Nanobody variants against a Methylobacterium DUF6894 domain-containing protein

Target sequence: MPRFFIDTFDSIVAIDDVGCELPDEAAVREVVRKTLADMLGAEHKGRPAAQYRAEVRDEAGRSILTASVLIVIDKAPERKAAEASEQRGS

Starting nanobody: EVQLVESGGGLVQPGGSLTLSCAASGFTFSSYNMAWYRQAPGKKRELVAGVIIAGYTSYMDSVKGRFTISRDNAKNSVYLQMNSLRAEDTAVYYCAASRFLYSNPAYWGQGTLVTVSS

Structure prediction before any mutation:
Amino acid sequence: MPRFFIDTFDSIVAIDDVGCELPDEAAVREVVRKTLADMLGAEHKGRPAAQYRAEVRDEAGRSILTASVLIVIDKAPERKAAEASEQRGS
Amino acid sequence: EVQLVESGGGLVQPGGSLTLSCAASGFTFSSYNMAWYRQAPGKKRELVAGVIIAGYTSYMDSVKGRFTISRDNAKNSVYLQMNSLRAEDTAVYYCAASRFLYSNPAYWGQGTLVTVSS
Repeated sequence: MPRFFIDTFDSIVAIDDVGCELPDEAAVREVVRKTLADMLGAEHKGRPAAQYRAEVRDEAGRSILTASVLIVIDKAPERKAAEASEQRGS
Repeated sequence: EVQLVESGGGLVQPGGSLTLSCAASGFTFSSYNMAWYRQAPGKKRELVAGVIIAGYTSYMDSVKGRFTISRDNAKNSVYLQMNSLRAEDTAVYYCAASRFLYSNPAYWGQGTLVTVSS
């Protein structure tokens, strides 16, 4: 079964020197999606945005795909006080 | 408090079998990739087998066909079934938990000794 290496990138770079045996590219895509989703769920730290990237290498060291996910969480814009008076003006 | 507690190690004859268990607590077990490492005297700690959260498994070449890793998320446990044991499998076996595949394990157990000797 082919072995693939999945490096991950956020505030630190984690190089995968162990790898994972996966039967085909569909399985690789599934693992990458789950890995990125887990990174999103595990660490947010109150930043307005976070980006996580994965790069998949085969046994020959060749990059075969990359994937990224971005999350942005912002406060809603403050309502203008003048807009609240529209009810009174009409 | 995070804990990984290995059990099941012992003395066994060549060709014998053992099942190692690792009970986890203090973290969300189903969100971590789990692995067994081993370290023989004078050697570097090496990955023996792993199971990622998507359910795929990996094995070092010398144990393929002899060892089987499995996990039970309901029991917060990971297992290593070791068959056809050889003297070269003698080592302290460690349970490890990693967030990003197997790289840089966040948590380690204390280890359980496996001795394969006639």

The site combines a helical stretch of the target (Ala27 to Met39), the preceding loop and a strand carrying Ile6. Initially, the binder's CDR2 lies across loop and helix, while its CDR3 reaches target Ile6, Val18 and Met39. Numbering is sequential along each chain, rather than by an antibody scheme. All structures are predicted, and each change's effect is inferred from the computed interface, not measured. Each round modifies the incumbent, the best design so far.

Round 1. Changing binder Ser31 to Lys and Arg99 to Tyr is predicted to weaken binding. Ser31 in CDR1 and Arg99 in CDR3 only graze target Asp38, with Arg99 also near target Ala42. The variant cannot be placed reliably, so the cause is unclear.

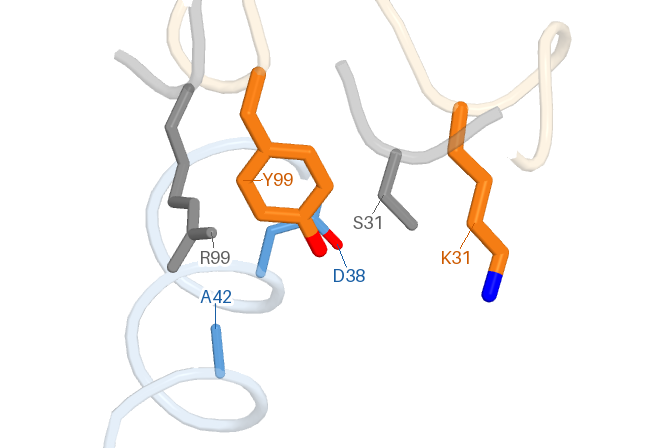
Ser31 to Lys and Arg99 to Tyr by target Asp38 and Ala42, with old side chains gray, new ones orange and target residues blue. In every panel, a dashed line is a polar contact in that particular model; a bond that most other predictions lack is treated as absent in the text.

Round 2. Binder Tyr56 to Asp with Ser103 to Gly underperforms in silico. Tyr56 in CDR2 covers target Leu22, Pro23, Ala27 and Val31 and hydrogen-bonds to Glu30, while Ser103 in CDR3 merely brushes the loop. The new pose is uncertain, but aspartate plausibly suits neither that nonpolar patch nor the nearby acid.

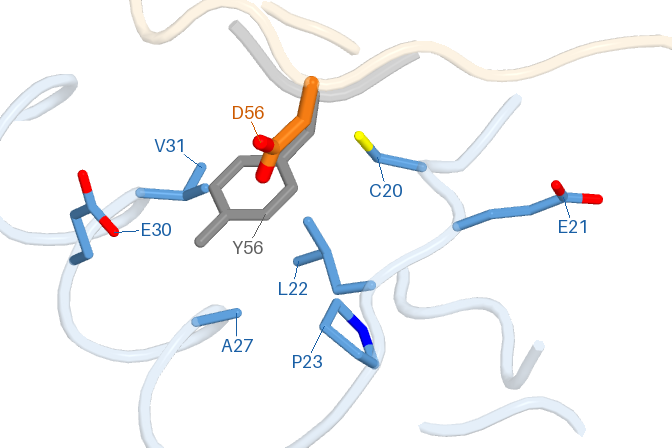
Tyr56 to Asp, overlaid on the incumbent's pose, near target Leu22, Pro23 and Glu30.

Round 3. Binder Ile53 to His with Tyr56 to Phe also underperforms. In the incumbent, Ile53 in CDR2 rests against target Lys34. Phenylalanine keeps the ring at 56 but lacks the hydroxyl that bonds to target Glu30. Without a dependable pose, either change could be responsible.

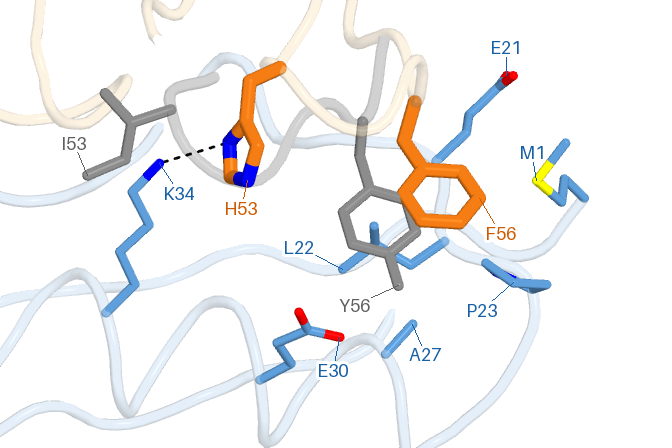
Ile53 to His and Tyr56 to Phe with target Leu22, Glu30 and Lys34.

Round 4. Binder Ile53 to Leu and Phe100 to Tyr leave predicted binding about level. Position 53 trades target Lys34 for Asp38. Tyr100 in CDR3 retains target Met39, adds Ile12 and hydrogen-bonds to Asp10, but these extra contacts bring no clear advantage, and the incumbent stays.

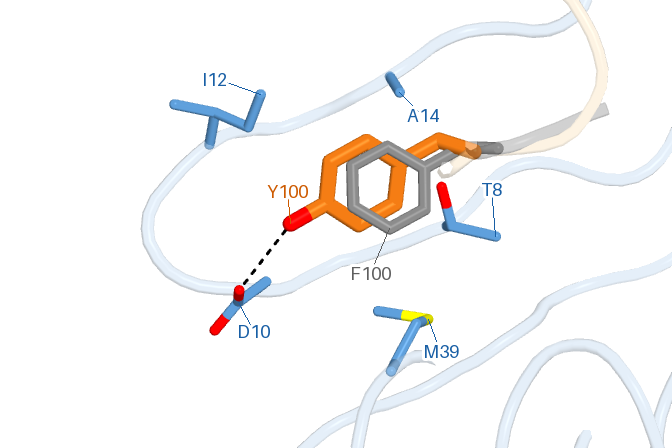
Phe100 to Tyr among target Asp10, Ile12 and Met39.

Round 5. Binder Tyr56 to Trp with Tyr102 to Ser is predicted to weaken binding. Tryptophan may fit the tyrosine's patch poorly, and serine removes a CDR3 ring that lies against target Val18. No trustworthy pose distinguishes these explanations.

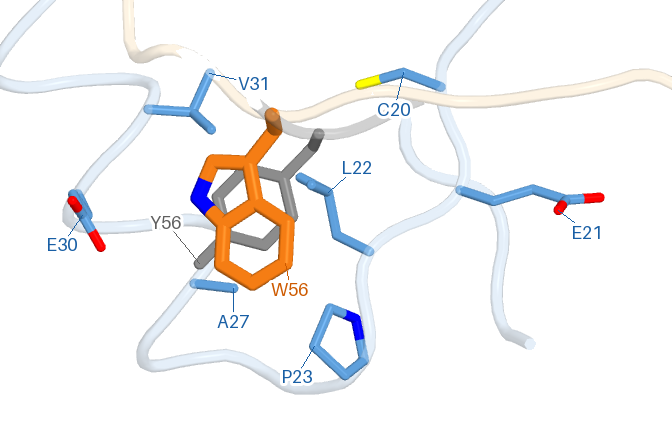
Tyr56 to Trp beside target Leu22, Pro23, Glu30 and Val31.

Round 6. With binder Tyr56 to Phe and Tyr59 to Val, the design underperforms in silico. Its pose is unresolved. Tyr59 bonds to target Arg3 through its backbone, which valine could also do, so suspicion again falls on the missing Tyr56 hydroxyl, though that change is not isolated.

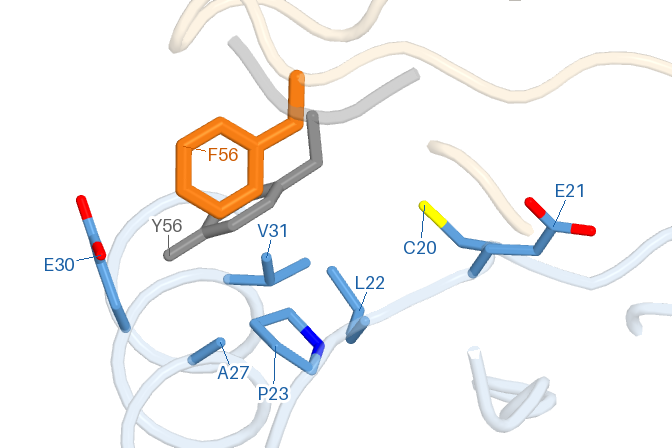
Tyr56 to Phe, overlaid on the incumbent's pose, near target Pro23, Ala27 and Glu30.

Round 7. Binder Ile52 to Leu with Ser103 to Lys is predicted to strengthen binding. Where serine hardly reaches the loop, lysine forms a salt bridge with target Asp17 and a hydrogen bond to the Ile15 backbone. Leu52 in CDR2 keeps target Val31 but loses Cys20. Charge pairing may contribute, although the two changes cannot be separated. Both carry forward.

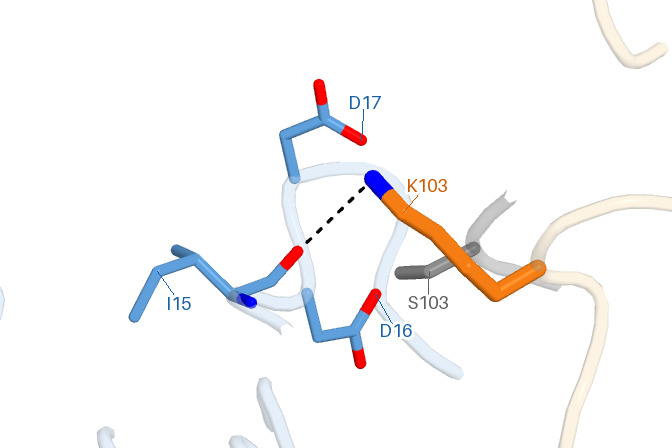
Ser103 to Lys beside target Ile15, Asp16 and Asp17.

Round 8. Binder Ile53 to Arg with Tyr56 to His underperforms the new incumbent in silico. No reliable pose emerges. Histidine would offer less nonpolar surface to target Leu22 and Val31, and arginine would bring positive charge near target Lys34, which Ile53 lightly touches.

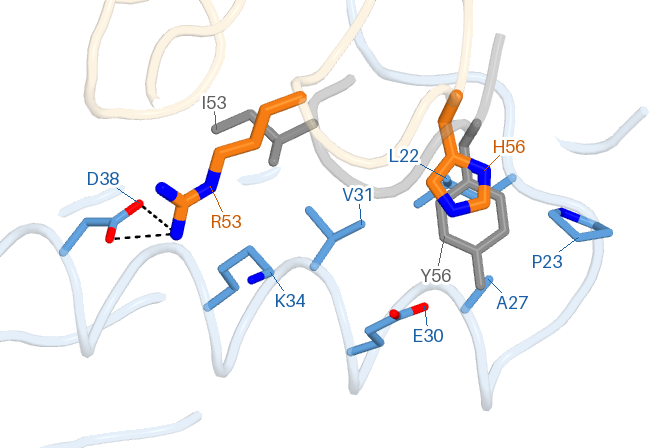
Ile53 to Arg and Tyr56 to His with target Leu22, Glu30, Lys34 and Asp38.

Round 9. Binder Thr57 to Asn and Tyr102 to Asp are predicted to weaken binding greatly. Thr57 in CDR2 only skims target Glu21, as Tyr102 now does target Gly19 and Cys20, so lost contacts hardly explain the drop. The acidic loop may repel aspartate, but the variant's placement is uncertain.

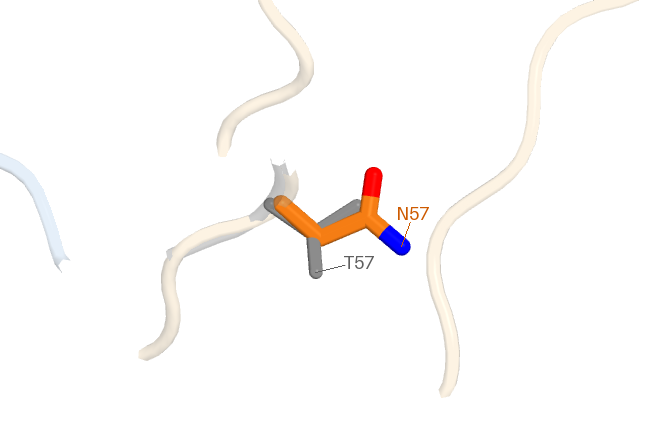
Thr57 to Asn, overlaid on the incumbent's pose, with no target residue close enough to draw.

Round 10. Binder Ala54 to Leu with Lys103 to Ser outperforms by a wide margin in silico. Alanine in CDR2 scarcely reaches target Glu30, whereas leucine lies against Glu30, Val31 and Lys34. Even charged residues offer nonpolar carbon stems, and this added packing probably outweighs the loss of Lys103's salt bridge and hydrogen bond. Both changes are kept, restoring the original Ser103.

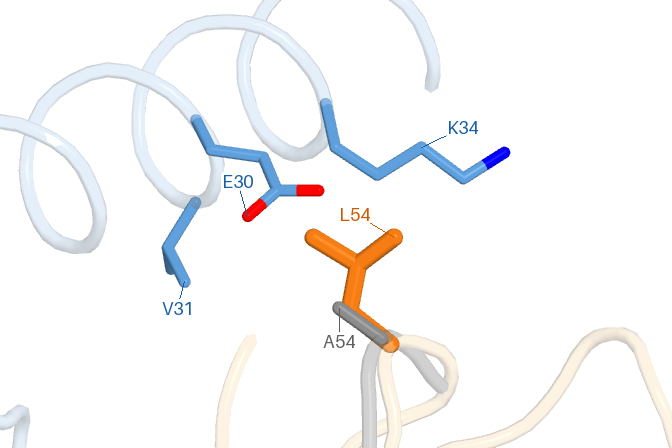
Ala54 to Leu against target Glu30, Val31 and Lys34.

Round 11. Binder Phe100 to Leu with Leu101 to Gly makes little predicted difference. Glycine largely gives up target Ile6 and Cys20, while position 100 moves from target Asp38 and Met39 to Ile6, Thr8 and Thr35. Binder Ser31 gains a hydrogen bond to target Asp38. Gains and losses may cancel, and neither change is kept.

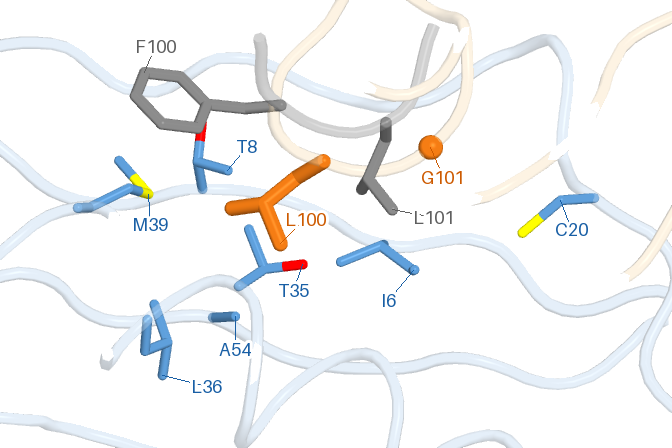
Phe100 to Leu and Leu101 to Gly among target Ile6, Thr8, Cys20 and Thr35.

Round 12. Binder Ile53 to Arg with Leu54 to Gln underperforms severely in silico. The pose shifts: Arg53 bonds to the backbone of target Ile6, and Gln54 bonds to target Thr8 and touches Met39. These contacts apparently cannot replace leucine's fit against target Glu30, Val31 and Lys34.

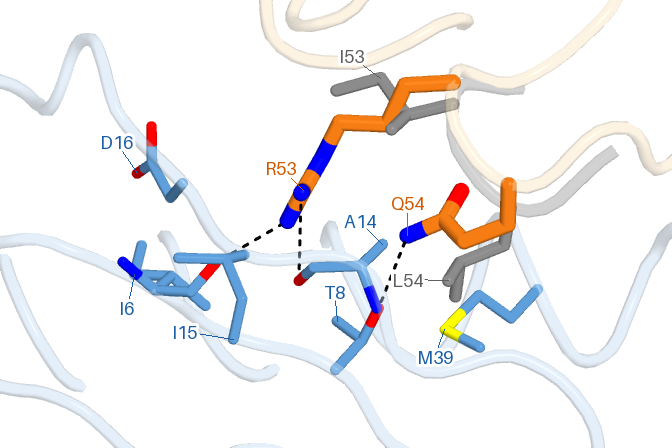
Ile53 to Arg and Leu54 to Gln near target Ile6, Thr8 and Met39, with the incumbent overlaid on the new pose.

Round 13. Binder Met34 to Leu with Leu101 to Gly is predicted to strengthen binding. Position 34 in CDR1 has no steady target contact before or after. Glycine again withdraws from target Ile6 and Cys20, and binder Ser31 again bonds to target Asp38. Binder Phe100 now nestles among target Ile6, Thr8, Thr35, Leu36, Met39 and Ala54, suggesting that glycine makes room for it. Leu34 may help indirectly, and both changes carry forward.

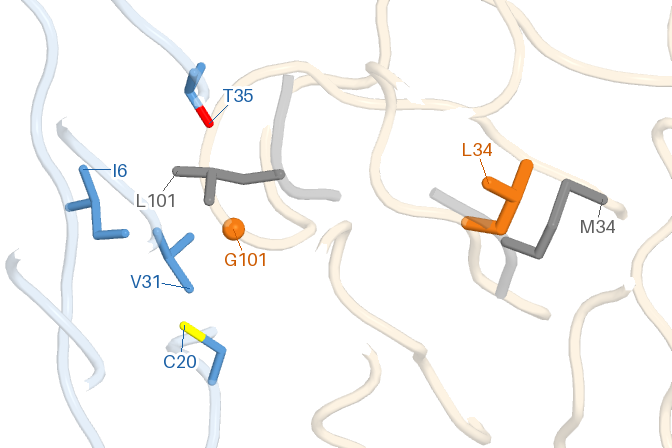
Met34 to Leu and Leu101 to Gly with target Ile6, Cys20, Val31 and Thr35.

Round 14. Binder Leu52 to Met with Phe100 to Asn roughly ties in silico. Methionine keeps target Cys20 and Val31 but loses Leu22. Asparagine gives up most of the ring's packing yet bonds to the backbone of target Ala14, while binder Ser103 bonds to that of target Asp17 and Val18. Polar contacts may compensate, and the incumbent stands.

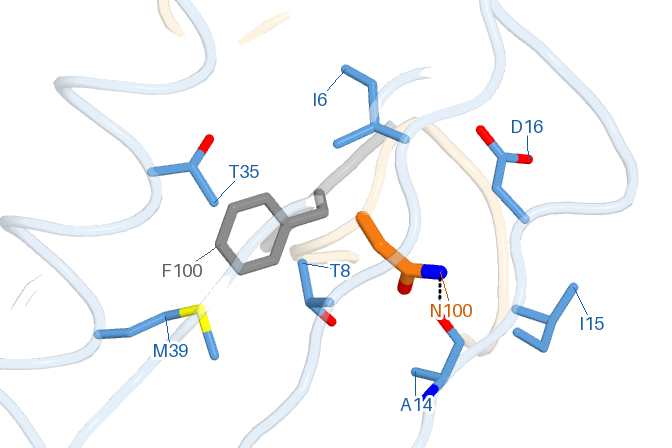
Phe100 to Asn near target Thr8, Ala14 and Met39.

Round 15. Binder Leu52 to Phe and Arg99 to Phe are predicted to weaken binding sharply. Phe52 keeps leucine's partners and adds target Ile6, while position 99 keeps target Met39 but loses Thr35. The contacts explain little; crowding at 52 or losing a positive charge against an acidic target might matter.

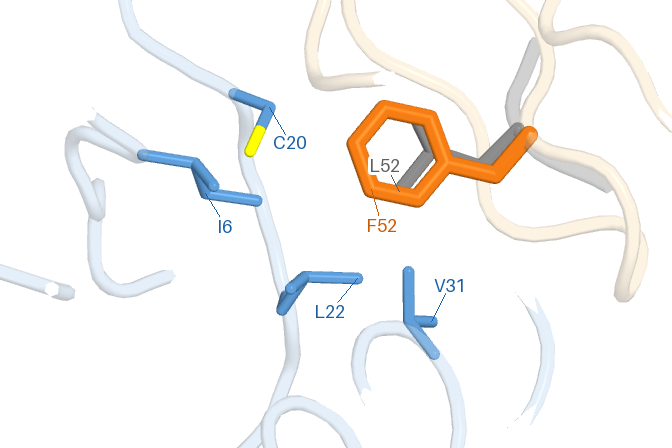
Leu52 to Phe among target Ile6, Cys20, Leu22 and Val31.

Round 16. With binder Ser58 to His and Tyr102 to Trp, the design underperforms heavily in silico. Histidine in CDR2 loses serine's hydrogen bond to the backbone of target Glu21. Two binder framework contacts also vanish: Lys64's salt bridge to target Glu21 and Leu47's contact with target Val18. Although Trp102 keeps target Cys20 and adds Val18 and a bond to the Gly19 backbone, the bulkier pair seems to disturb the fit along this loop.

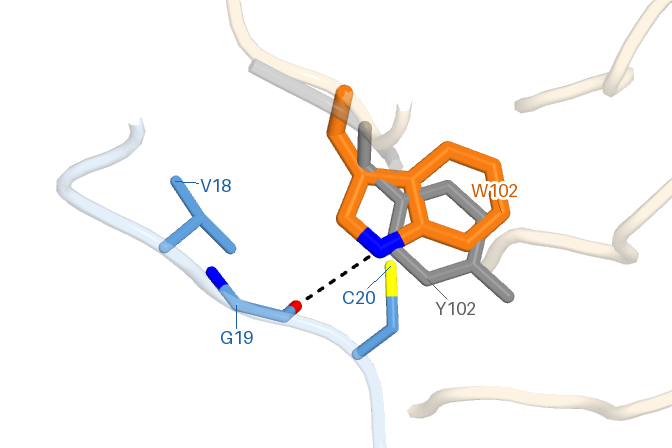
Tyr102 to Trp beside target Val18, Gly19 and Cys20.

Round 17. Binder Leu52 to Asn with Pro105 to Ala leaves predicted binding essentially unchanged. Leucine presses on target Cys20, Leu22 and Val31, whereas asparagine only grazes the last two. Position 105 in CDR3 makes no lasting contact either way. Why the lost packing costs so little is unclear, and neither change is adopted.

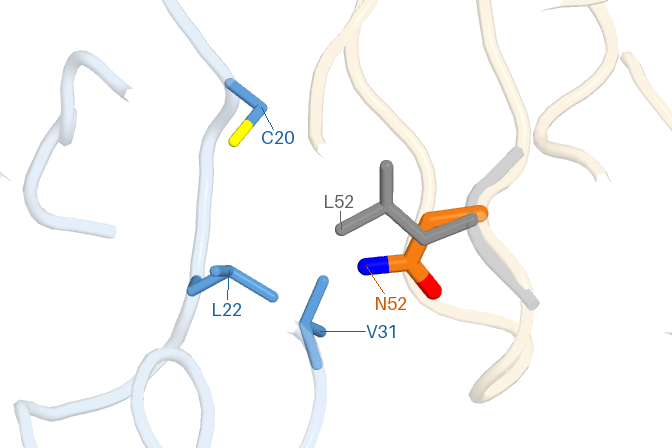
Leu52 to Asn near target Cys20, Leu22 and Val31.

The best design comes from round 13 and far outperforms the start in silico, with a confidently predicted interface. It carries Met34 to Leu, Ile52 to Leu, Ala54 to Leu and Leu101 to Gly.

Final nanobody: EVQLVESGGGLVQPGGSLTLSCAASGFTFSSYNLAWYRQAPGKKRELVAGVLILGYTSYMDSVKGRFTISRDNAKNSVYLQMNSLRAEDTAVYYCAASRFGYSNPAYWGQGTLVTVSS

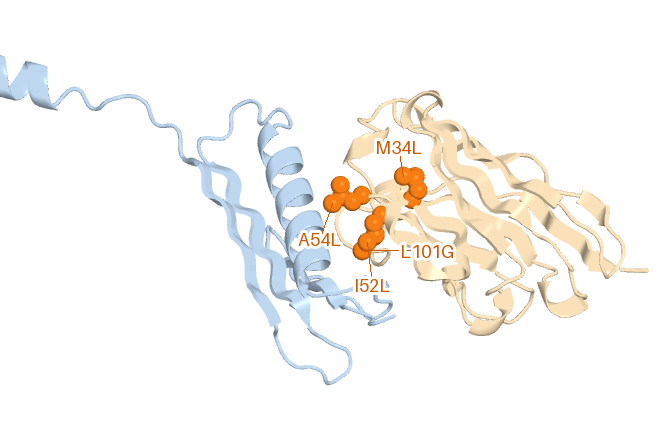
The final complex, with the target pale blue, the binder pale orange and side chains that differ from the start as orange spheres.

The predictions favor a binder that covers the target helix around Val31 with a nonpolar side chain such as leucine at 54 and a tyrosine at 56. Every variant replacing Tyr56 underperforms, though always alongside a second change. Along the target loop, they favor a small hydrogen-bonding residue at binder position 58, supported by framework Leu47 and Lys64.

In CDR3, the preferred arrangement is Phe100 between the target's strand and helix, with glycine beside it at 101. Binder positions 52 and 100 nevertheless accept several side chains, including asparagine, and a salt bridge from 103 is dispensable. On the evidence of paired changes, the predictions argue against arginine at 53, glutamine at 54, rings at 52 or 58, and replacing Arg99 or Tyr102.